# Fitting a minibinder to a bacterial DUF4154 protein

A site that mixes exposed hydrocarbon with charged groups poses a double problem: a binder must cover the nonpolar surface while leaving each charge either a partner or access to water. The target here, a bacterial DUF4154 domain-containing protein, presented valines and phenylalanines alongside arginine, lysine and glutamate. All structures and binding effects described here were computed, not measured.

Target sequence: MALLKAAFTVLTSALLLVQTPRASEYQVKAVFLFNFAQFVEWPAVAAPDPQMPVIIGILGEDPLGTFLDETVRGERLGLRPFEIRRYRELTDITACNILFISRSESERVAEILAALGKRPILTVSDGDDFAKRGGMIQFVNDKNRIRLRVNLEAAQAANVTISSKLLRVAEIVRTPRP

Starting binder sequence: MEKLIKEFMKKQGDFLLSLDDGEDENGDYKDYTKEEKEEAHEKLFKLIDEFIEKVAKEEAKEAAKQ

Modelled complex:
């Protein structure tokens, strides 16, 4: 009797540990990255050719994997196809419209954002406090829900316009002043 | 799997497009209440939950084929 109860308890606990939905989390984030392109406007200098691809860059370890490639395959923003670029170094980033900064870069976020300066690149991350640190859009996991935090001041400073429709579902935050 | 992703992309995009313009009569950003934001987020989350459930079912089907 005790052995059966102990085995049942262990089996139940192991089953709960196996049911983490982490892959679907990044599938959802990949869809968000795609849809951000439809609700964000860049200045004309960021797309001087009307057929220049919409470039989604990933800096650091890539948690989105093939989900992002599958998401954008065959899609266009107007005449612009989508292109995914995976960067190892900041200096590799030449043309980019949306930059996803991986959690692997958490300790370098301030350096990365400073190096990007006011270039009209939508910066996105799911790293802690990214939006308050001067990133433009942060994914926040809140009780198994994905919420958005937007640093509107940072976006405006880079001449990146975020649609009020997207802001409707986002919390607007500011970088704390010293 | 691609079919499920494309369906969700459309549903999410259409939902966001359906939201009221967030500008006042002067073109300035509208200050949404906490309740307005939470209501919109609840609707968006229902779409996300539906997608996650469909993905889980599709993955179970693929595993059963091996």
């Amino acid at each position: 009797m005790a052995l059966l109860k102990a085995a049942f308890t262990v089996l139940t606990s192991a089953l709960l540990l196996v049911q983490t939905p982490r892959a679907s989390e990044y599938q959802v984030k990949a869809v968000f990255l795609f849809n951000f392109a439809q609700f964000v406007e860049w200045p004309a200098v960021a797309a001087p050719d009307p057929q220049m691809p919409v470039i989604i860059g990933i800096l650091g370890e890539d948690p989105l994997g093939t989900f992002l490639d599958e998401t954008v395959r065959g899609e266009r923003l107007g005449l612009r196809p989508f292109e995914i670029r995976r960067y190892r170094e900041l200096t590799d980033i030449t043309a980019c419209n949306i930059l996803f900064i991986s959690r692997s870069e958490s300790e370098r976020v301030a350096e990365i954002l400073a190096a990007l300066g006011k270039r009209p690149i939508l910066t996105v991350s799911d790293g802690d406090d990214f939006a308050k640190r001067g990133g433009m859009i942060q994914f926040v996991n809140d009780k198994n829900r994905i919420r958005l935090r937007v640093n509107l001041e940072a976006a405006q400073a880079a001449n990146v316009t975020i649609s009020s429709k997207l802001l409707r579902v986002a919390e607007i935050v500011r970088t704390p002043r010293p | 799997m691609e079919k499920l992703i494309k369906e969700f992309m459309k549903k999410q995009g259409d939902f966001l497009l359906s939201l009221d313009d967030g500008e006042d009569e002067n073109g300035d950003y509208k200050d949404y209440t906490k309740e307005e934001k939470e209501e919109a987020h609840e609707k968006l989350f229902k779409l996300i939950d539906e997608f996650i459930e469909k993905v889980a079912k599709e993955e179970a089907k693929e595993a059963a084929k091996q």

The 66-residue binder met the target with two helices and their connecting loop. Each round mutated the parent, meaning the best design so far. Residues belong to the binder unless identified as the target's.

## Round 1: E38A

If tested, E38A would be expected to come out about level with the parent. In helix 2, E38 had formed a salt bridge with target R147, whereas alanine made no lasting contact. The bridge from E2 to target R73 also disappeared. Such ion pairs may gain little over hydration, and the parent was kept.

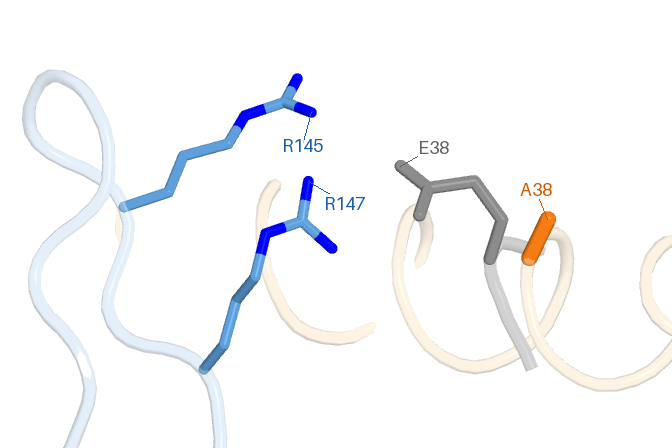
E38A near target R145 and R147, with the old side chain gray, the new one orange and target residues blue. Dashes in these pictures mark polar contacts in a single prediction; only those that persist from model to model count as bonds in the text.

## Round 2: K6R and I52L

The K6R/I52L mutant looked like a wash in the prediction and was set aside. In helix 1, arginine preserved lysine's salt bridge to target E75 and hydrogen bonds to the target backbone at T71 and R73, adding one at E70. In helix 2, leucine covered target S24 and V28 as isoleucine had. Contacts lost by E2 and I5 may have offset the added bond.

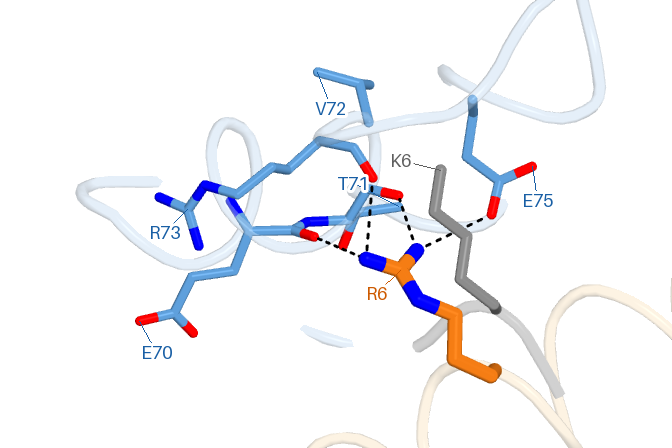
K6R beside target E70, T71, R73 and E75.

## Round 3: F8L and L17A

When F8L and L17A were modeled, the complex was stabilized, and both were carried forward. Each shrank a helix 1 side chain. L8 still lay against target V31 but no longer V28, while A17 retained contact with target F39 and a backbone hydrogen bond to target K165.

Elsewhere, Q12 settled against target N35 and F45 against target F32, although H41 and I52 lost contacts. Less bulk may have let the helices seat better, but neither mutation was examined alone.

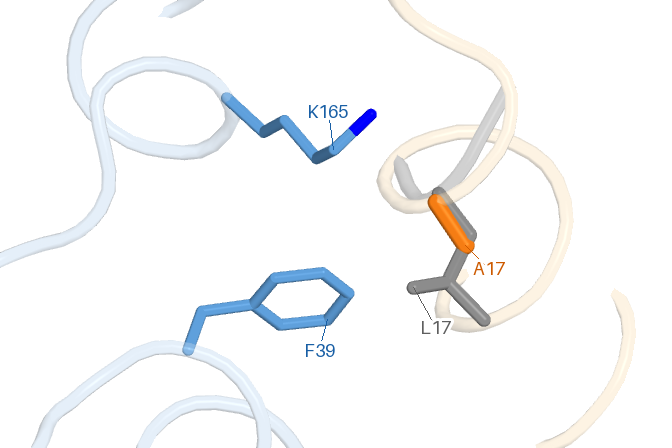
L17A beside target F39 and K165.

## Round 4: I52Y

Carrying I52Y, the binder was predicted to bind about as well as the parent, which was retained. Isoleucine by now only grazed target S24, whereas tyrosine spread over target S24, E25 and V28. H41 regained a hydrogen bond to target R147, but F45 left target F32, suggesting an even trade.

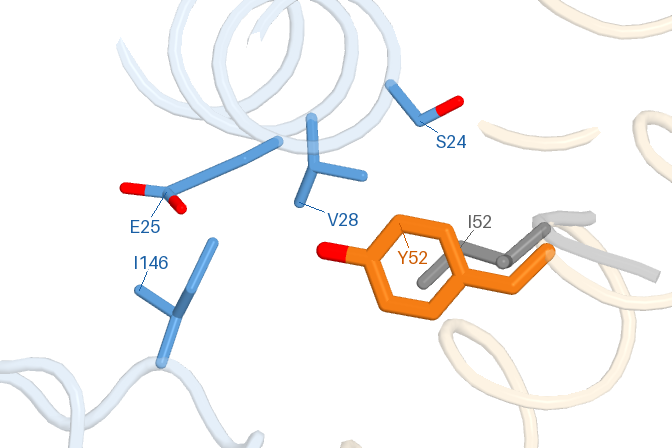
I52Y near target S24, E25 and V28.

## Round 5: D21N

In a test, D21N would be expected to finish roughly even with the parent. Neutralizing this loop aspartate removed its salt bridge to target K165 and left only glancing contact. The charge appeared dispensable, but without a gain D21 stayed.

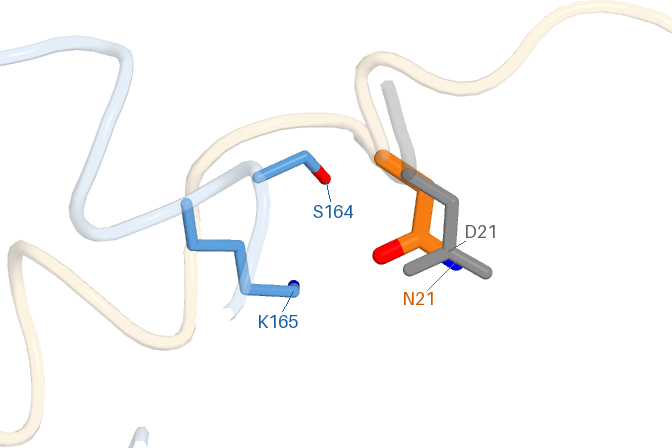
D21N beside target S164 and K165.

## Round 6: E23T and K37M

The E23T/K37M mutant showed no clear predicted change and was not adopted. Loop position 23 only brushed target S164 with either side chain. In helix 2, methionine exchanged lysine's hydrogen bond to the target A170 backbone for packing against target R168, which A40 ceased to cover. D21 gained a hydrogen bond to target S164, and the changes apparently balanced.

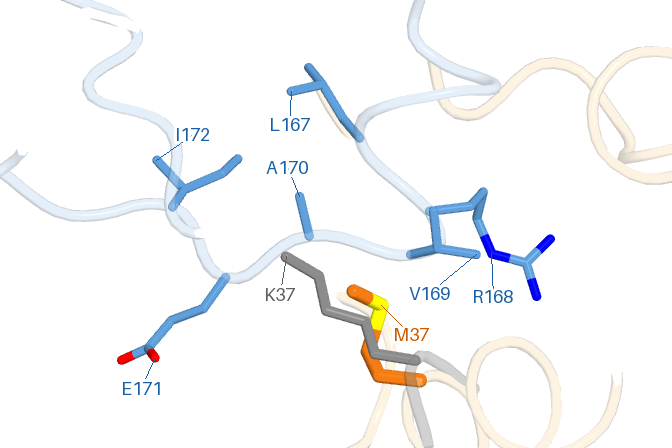
K37M near target R168, V169 and A170.

## Round 7: A56L

When A56L was modeled, the stability of the complex was essentially unaffected. Neither side chain at this helix 2 position held contact with the target, so the extra hydrocarbon probably had nothing to cover. Alanine remained.

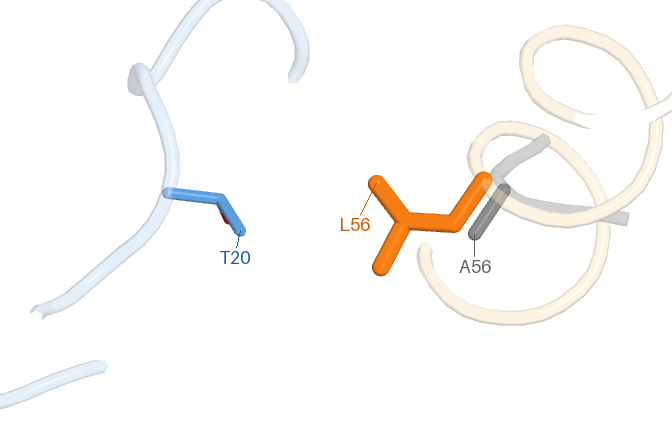
A56L shown with target T20.

## Round 8: L8N

With L8N, the binder formed a weaker predicted interaction than the parent, so leucine stayed. Asparagine gave up the contact with target V31. Nearby, M9 lost its backbone hydrogen bond to target N35, and Q12 its packing against target F32 and N35. A polar amide probably suited the valine surface poorly, and new contacts elsewhere did not compensate.

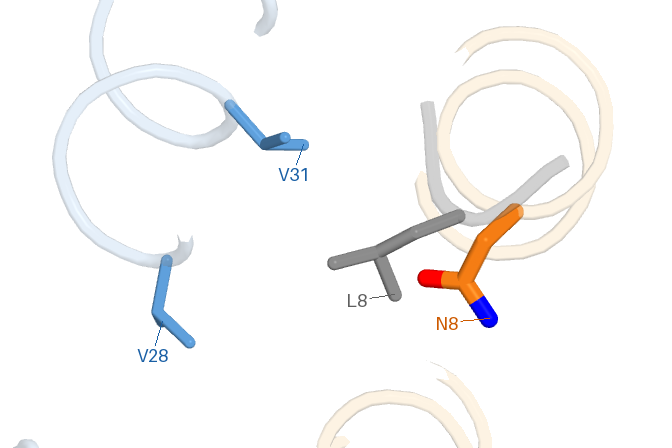
L8N near target V28 and V31.

## Round 9: M9F, K37V and I48M

If tested together, M9F, K37V and I48M would be expected to fall far behind the parent, and all were discarded. In helix 1, M9 had touched target V31, F34, T71 and E75; of these, phenylalanine kept only F34. V37 met target V169 but lost lysine's hydrogen bond, while M48 in helix 2 still covered target V28 and F32. D49 also lost a salt bridge to target R145. A rigid ring may have fitted position 9 badly, though its effect was not isolated.

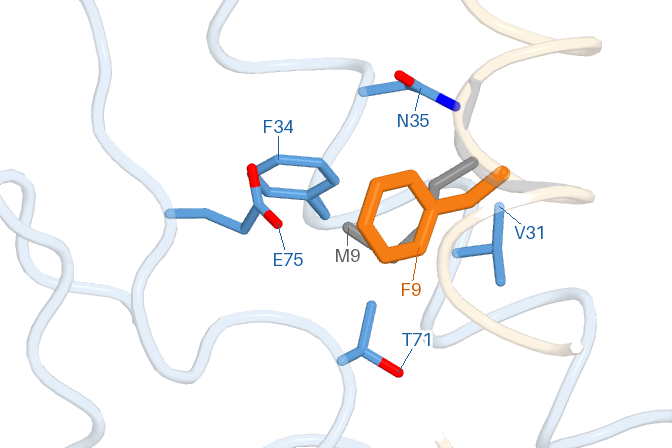
M9F among target V31, F34, N35, T71 and E75.

## Round 10: Y29W

The Y29W mutant looked like an improvement in the model and became the parent. The loop tyrosine had rested on target L152, S164 and L167 and hydrogen-bonded to the target I162 backbone. Tryptophan surrendered that bond but spanned target L167 and I172, while Y32 gained packing against target S164 and L167. The broader indole plausibly suited this aliphatic patch, outweighing even the loss of A17's hydrogen bond to target K165.

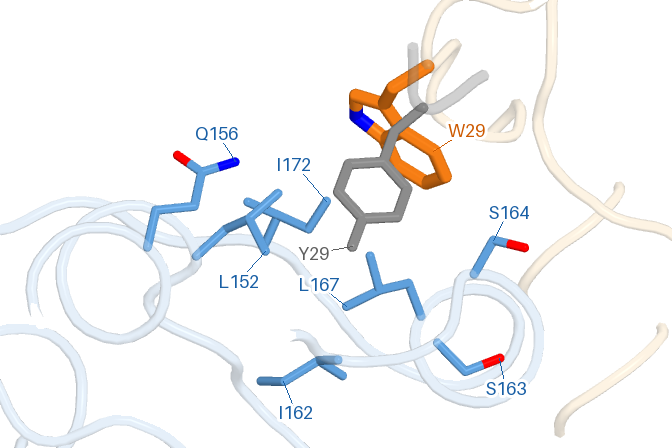
Y29W near target L152, I162, S164, L167 and I172.

## Round 11: D20N and K37H

When D20N and K37H were modeled, the complex was destabilized, and neither was kept. Loop position 20 remained at the fringe of target K165 and R168. Histidine preserved the bond to the target A170 backbone, added one to that of target R168 and touched target V169. Although Y32 and H41 lost some packing, the contacts did not readily explain the decline.

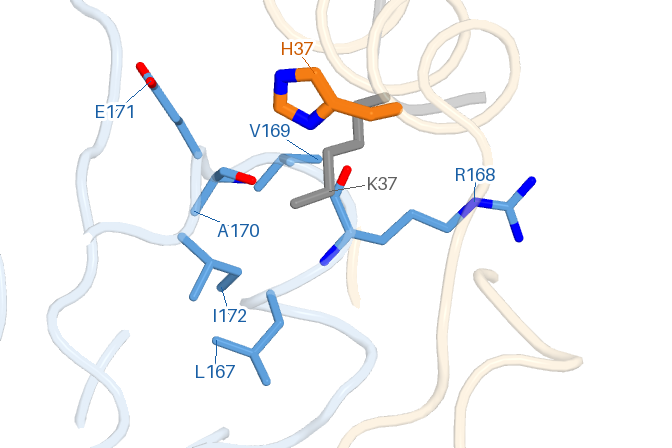
K37H beside target R168, V169 and A170.

## Round 12: F15V and K37S

Carrying F15V and K37S, the binder was predicted to bind far more weakly, and the parent stood. In helix 1, valine lost phenylalanine's faint contact with target V169. Serine no longer reached target A170, and Y32 lost its hold on target S164 and L167. The larger residues may have supported the loop's shape, although their roles could not be separated.

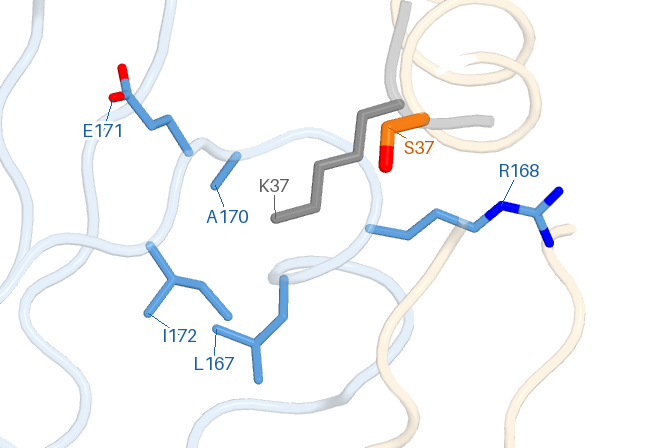
K37S near target L167, R168 and A170.

## Round 13: K37I, F45I and F51Q

A test of K37I, F45I and F51Q would be expected to show a near tie with the parent, so these helix 2 mutations were dropped. I37 lost the contacts with target A170. I45 left target F32 and I146 but lay along target R145 and R147, and Q51 kept target V28 while losing Q27. New packing by M1 and I5 against target F67 may have compensated. Neither the lysine nor these rings appeared essential.

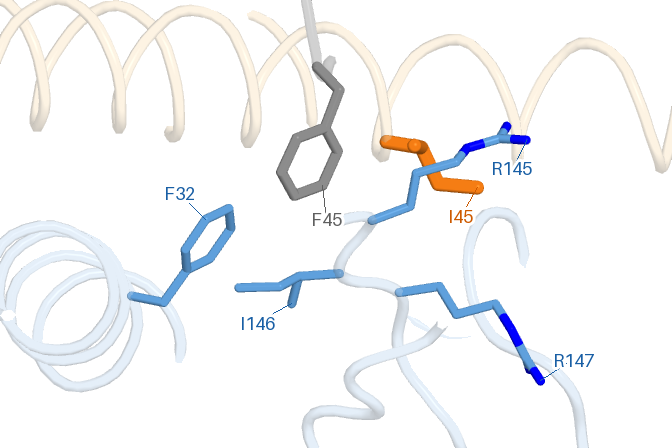
F45I near target F32, R145, I146 and R147.

## Round 14: M1H and M9H

The M1H/M9H mutant looked like a large step backward in the prediction and was rejected. The terminal residue only skimmed target Q27 in either form. H9 touched target F34 and hydrogen-bonded to target N35, but lost methionine's contacts with target V31, T71 and E75. The resemblance to M9F again suggested, without proving, that a ring fitted poorly here.

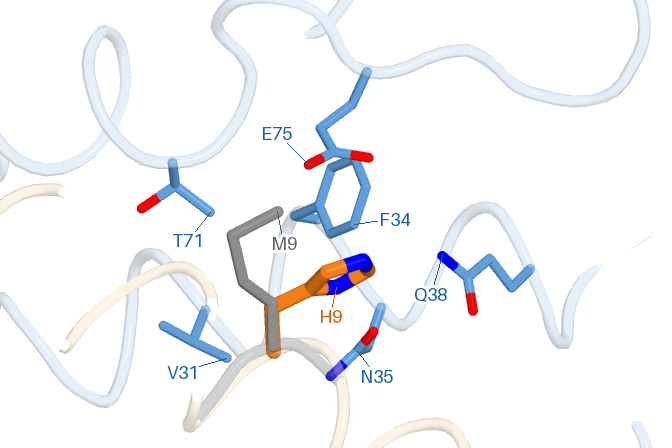
M9H among target V31, F34, N35, T71 and E75.

## Round 15: G13I, D21R and A40E

When G13I, D21R and A40E were modeled, the complex was greatly destabilized, and the parent was retained. The mutant could not be placed reliably, leaving only the old contacts as a guide. Isoleucine might have crowded target N35 and F39 beside helix 1, arginine might have repelled target K165, and glutamate in helix 2 might have brought charge too near target V169.

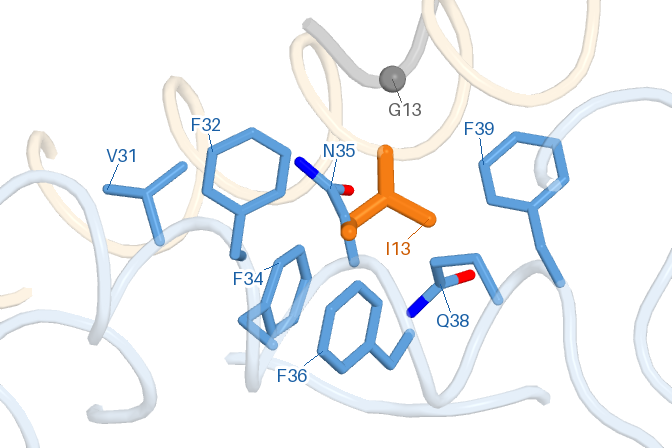
G13I laid onto the parent's pose, near target F32, N35, Q38 and F39.

## Round 16: L8I and F15L

With L8I and F15L, the predicted interaction was far weaker than the parent's, and neither was adopted. I8 still met target V31, L15 made no persistent contact, and D21 lost its hydrogen bond to target S164. These small changes hardly explained so large a drop. Isoleucine's branching may have strained helix 1, or F15 may have supported the binder's fold, as round 12 also hinted.

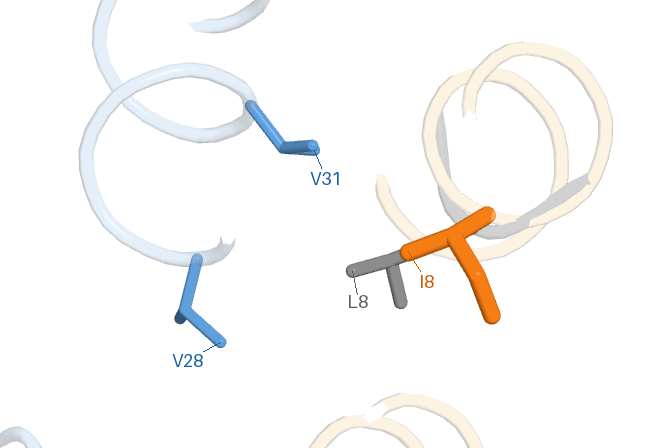
L8I near target V28 and V31.

## Round 17: M9A, H41T and F45D

If tested, the combination of M9A, H41T and F45D would be expected to come out ahead of the parent, and it was adopted. A9 gave up target T71 and E75 but kept target F34, the backbone bond to target N35 and, unlike either ring, target V31. In helix 2, T41 retained only histidine's packing against target R147.

D45 traded aromatic contact with target F32 and I146 for salt bridges to target R145 and R147, while E38 lost its bridge to the latter. Charge pairing was a plausible source of the gain, but no mutation could be credited individually.

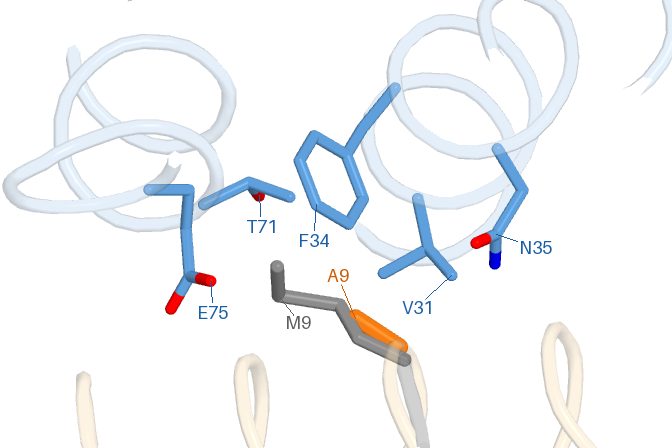
M9A among target V31, F34, N35, T71 and E75.

## The design with F8L, M9A, L17A, Y29W, H41T and F45D

Round 17 gave the best design overall, predicted to bind far better than the starting binder through a confidently modeled interface.

Final binder sequence: MEKLIKELAKKQGDFLASLDDGEDENGDWKDYTKEEKEEATEKLDKLIDEFIEKVAKEEAKEAAKQ

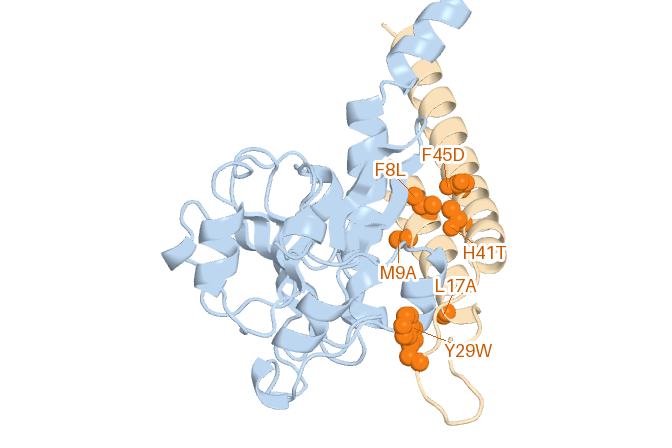
The final complex, with the target pale blue, the binder pale orange and side chains that differ from the start as orange spheres.

The predictions favored compact nonpolar residues along helix 1: leucine at 8 against target V31 and, as parts of combined changes, alanines at 9 and 17. L16, L44 and I48 covered further hydrophobic surface, and Q12 hydrogen-bonded to target N35, though their individual contributions were not established. In the loop, tryptophan at 29 was favored against target L167 and I172. Among the charges, the favored design paired aspartate at 45 with target R145 and R147, and K6 with target E75.

The predictions disfavored asparagine at 8. They also disfavored combinations that put a ring at 9, replaced F15, or joined bulk at 13 with new charges at 21 and 40. Simply adding bulk at 52 or 56 brought no predicted benefit.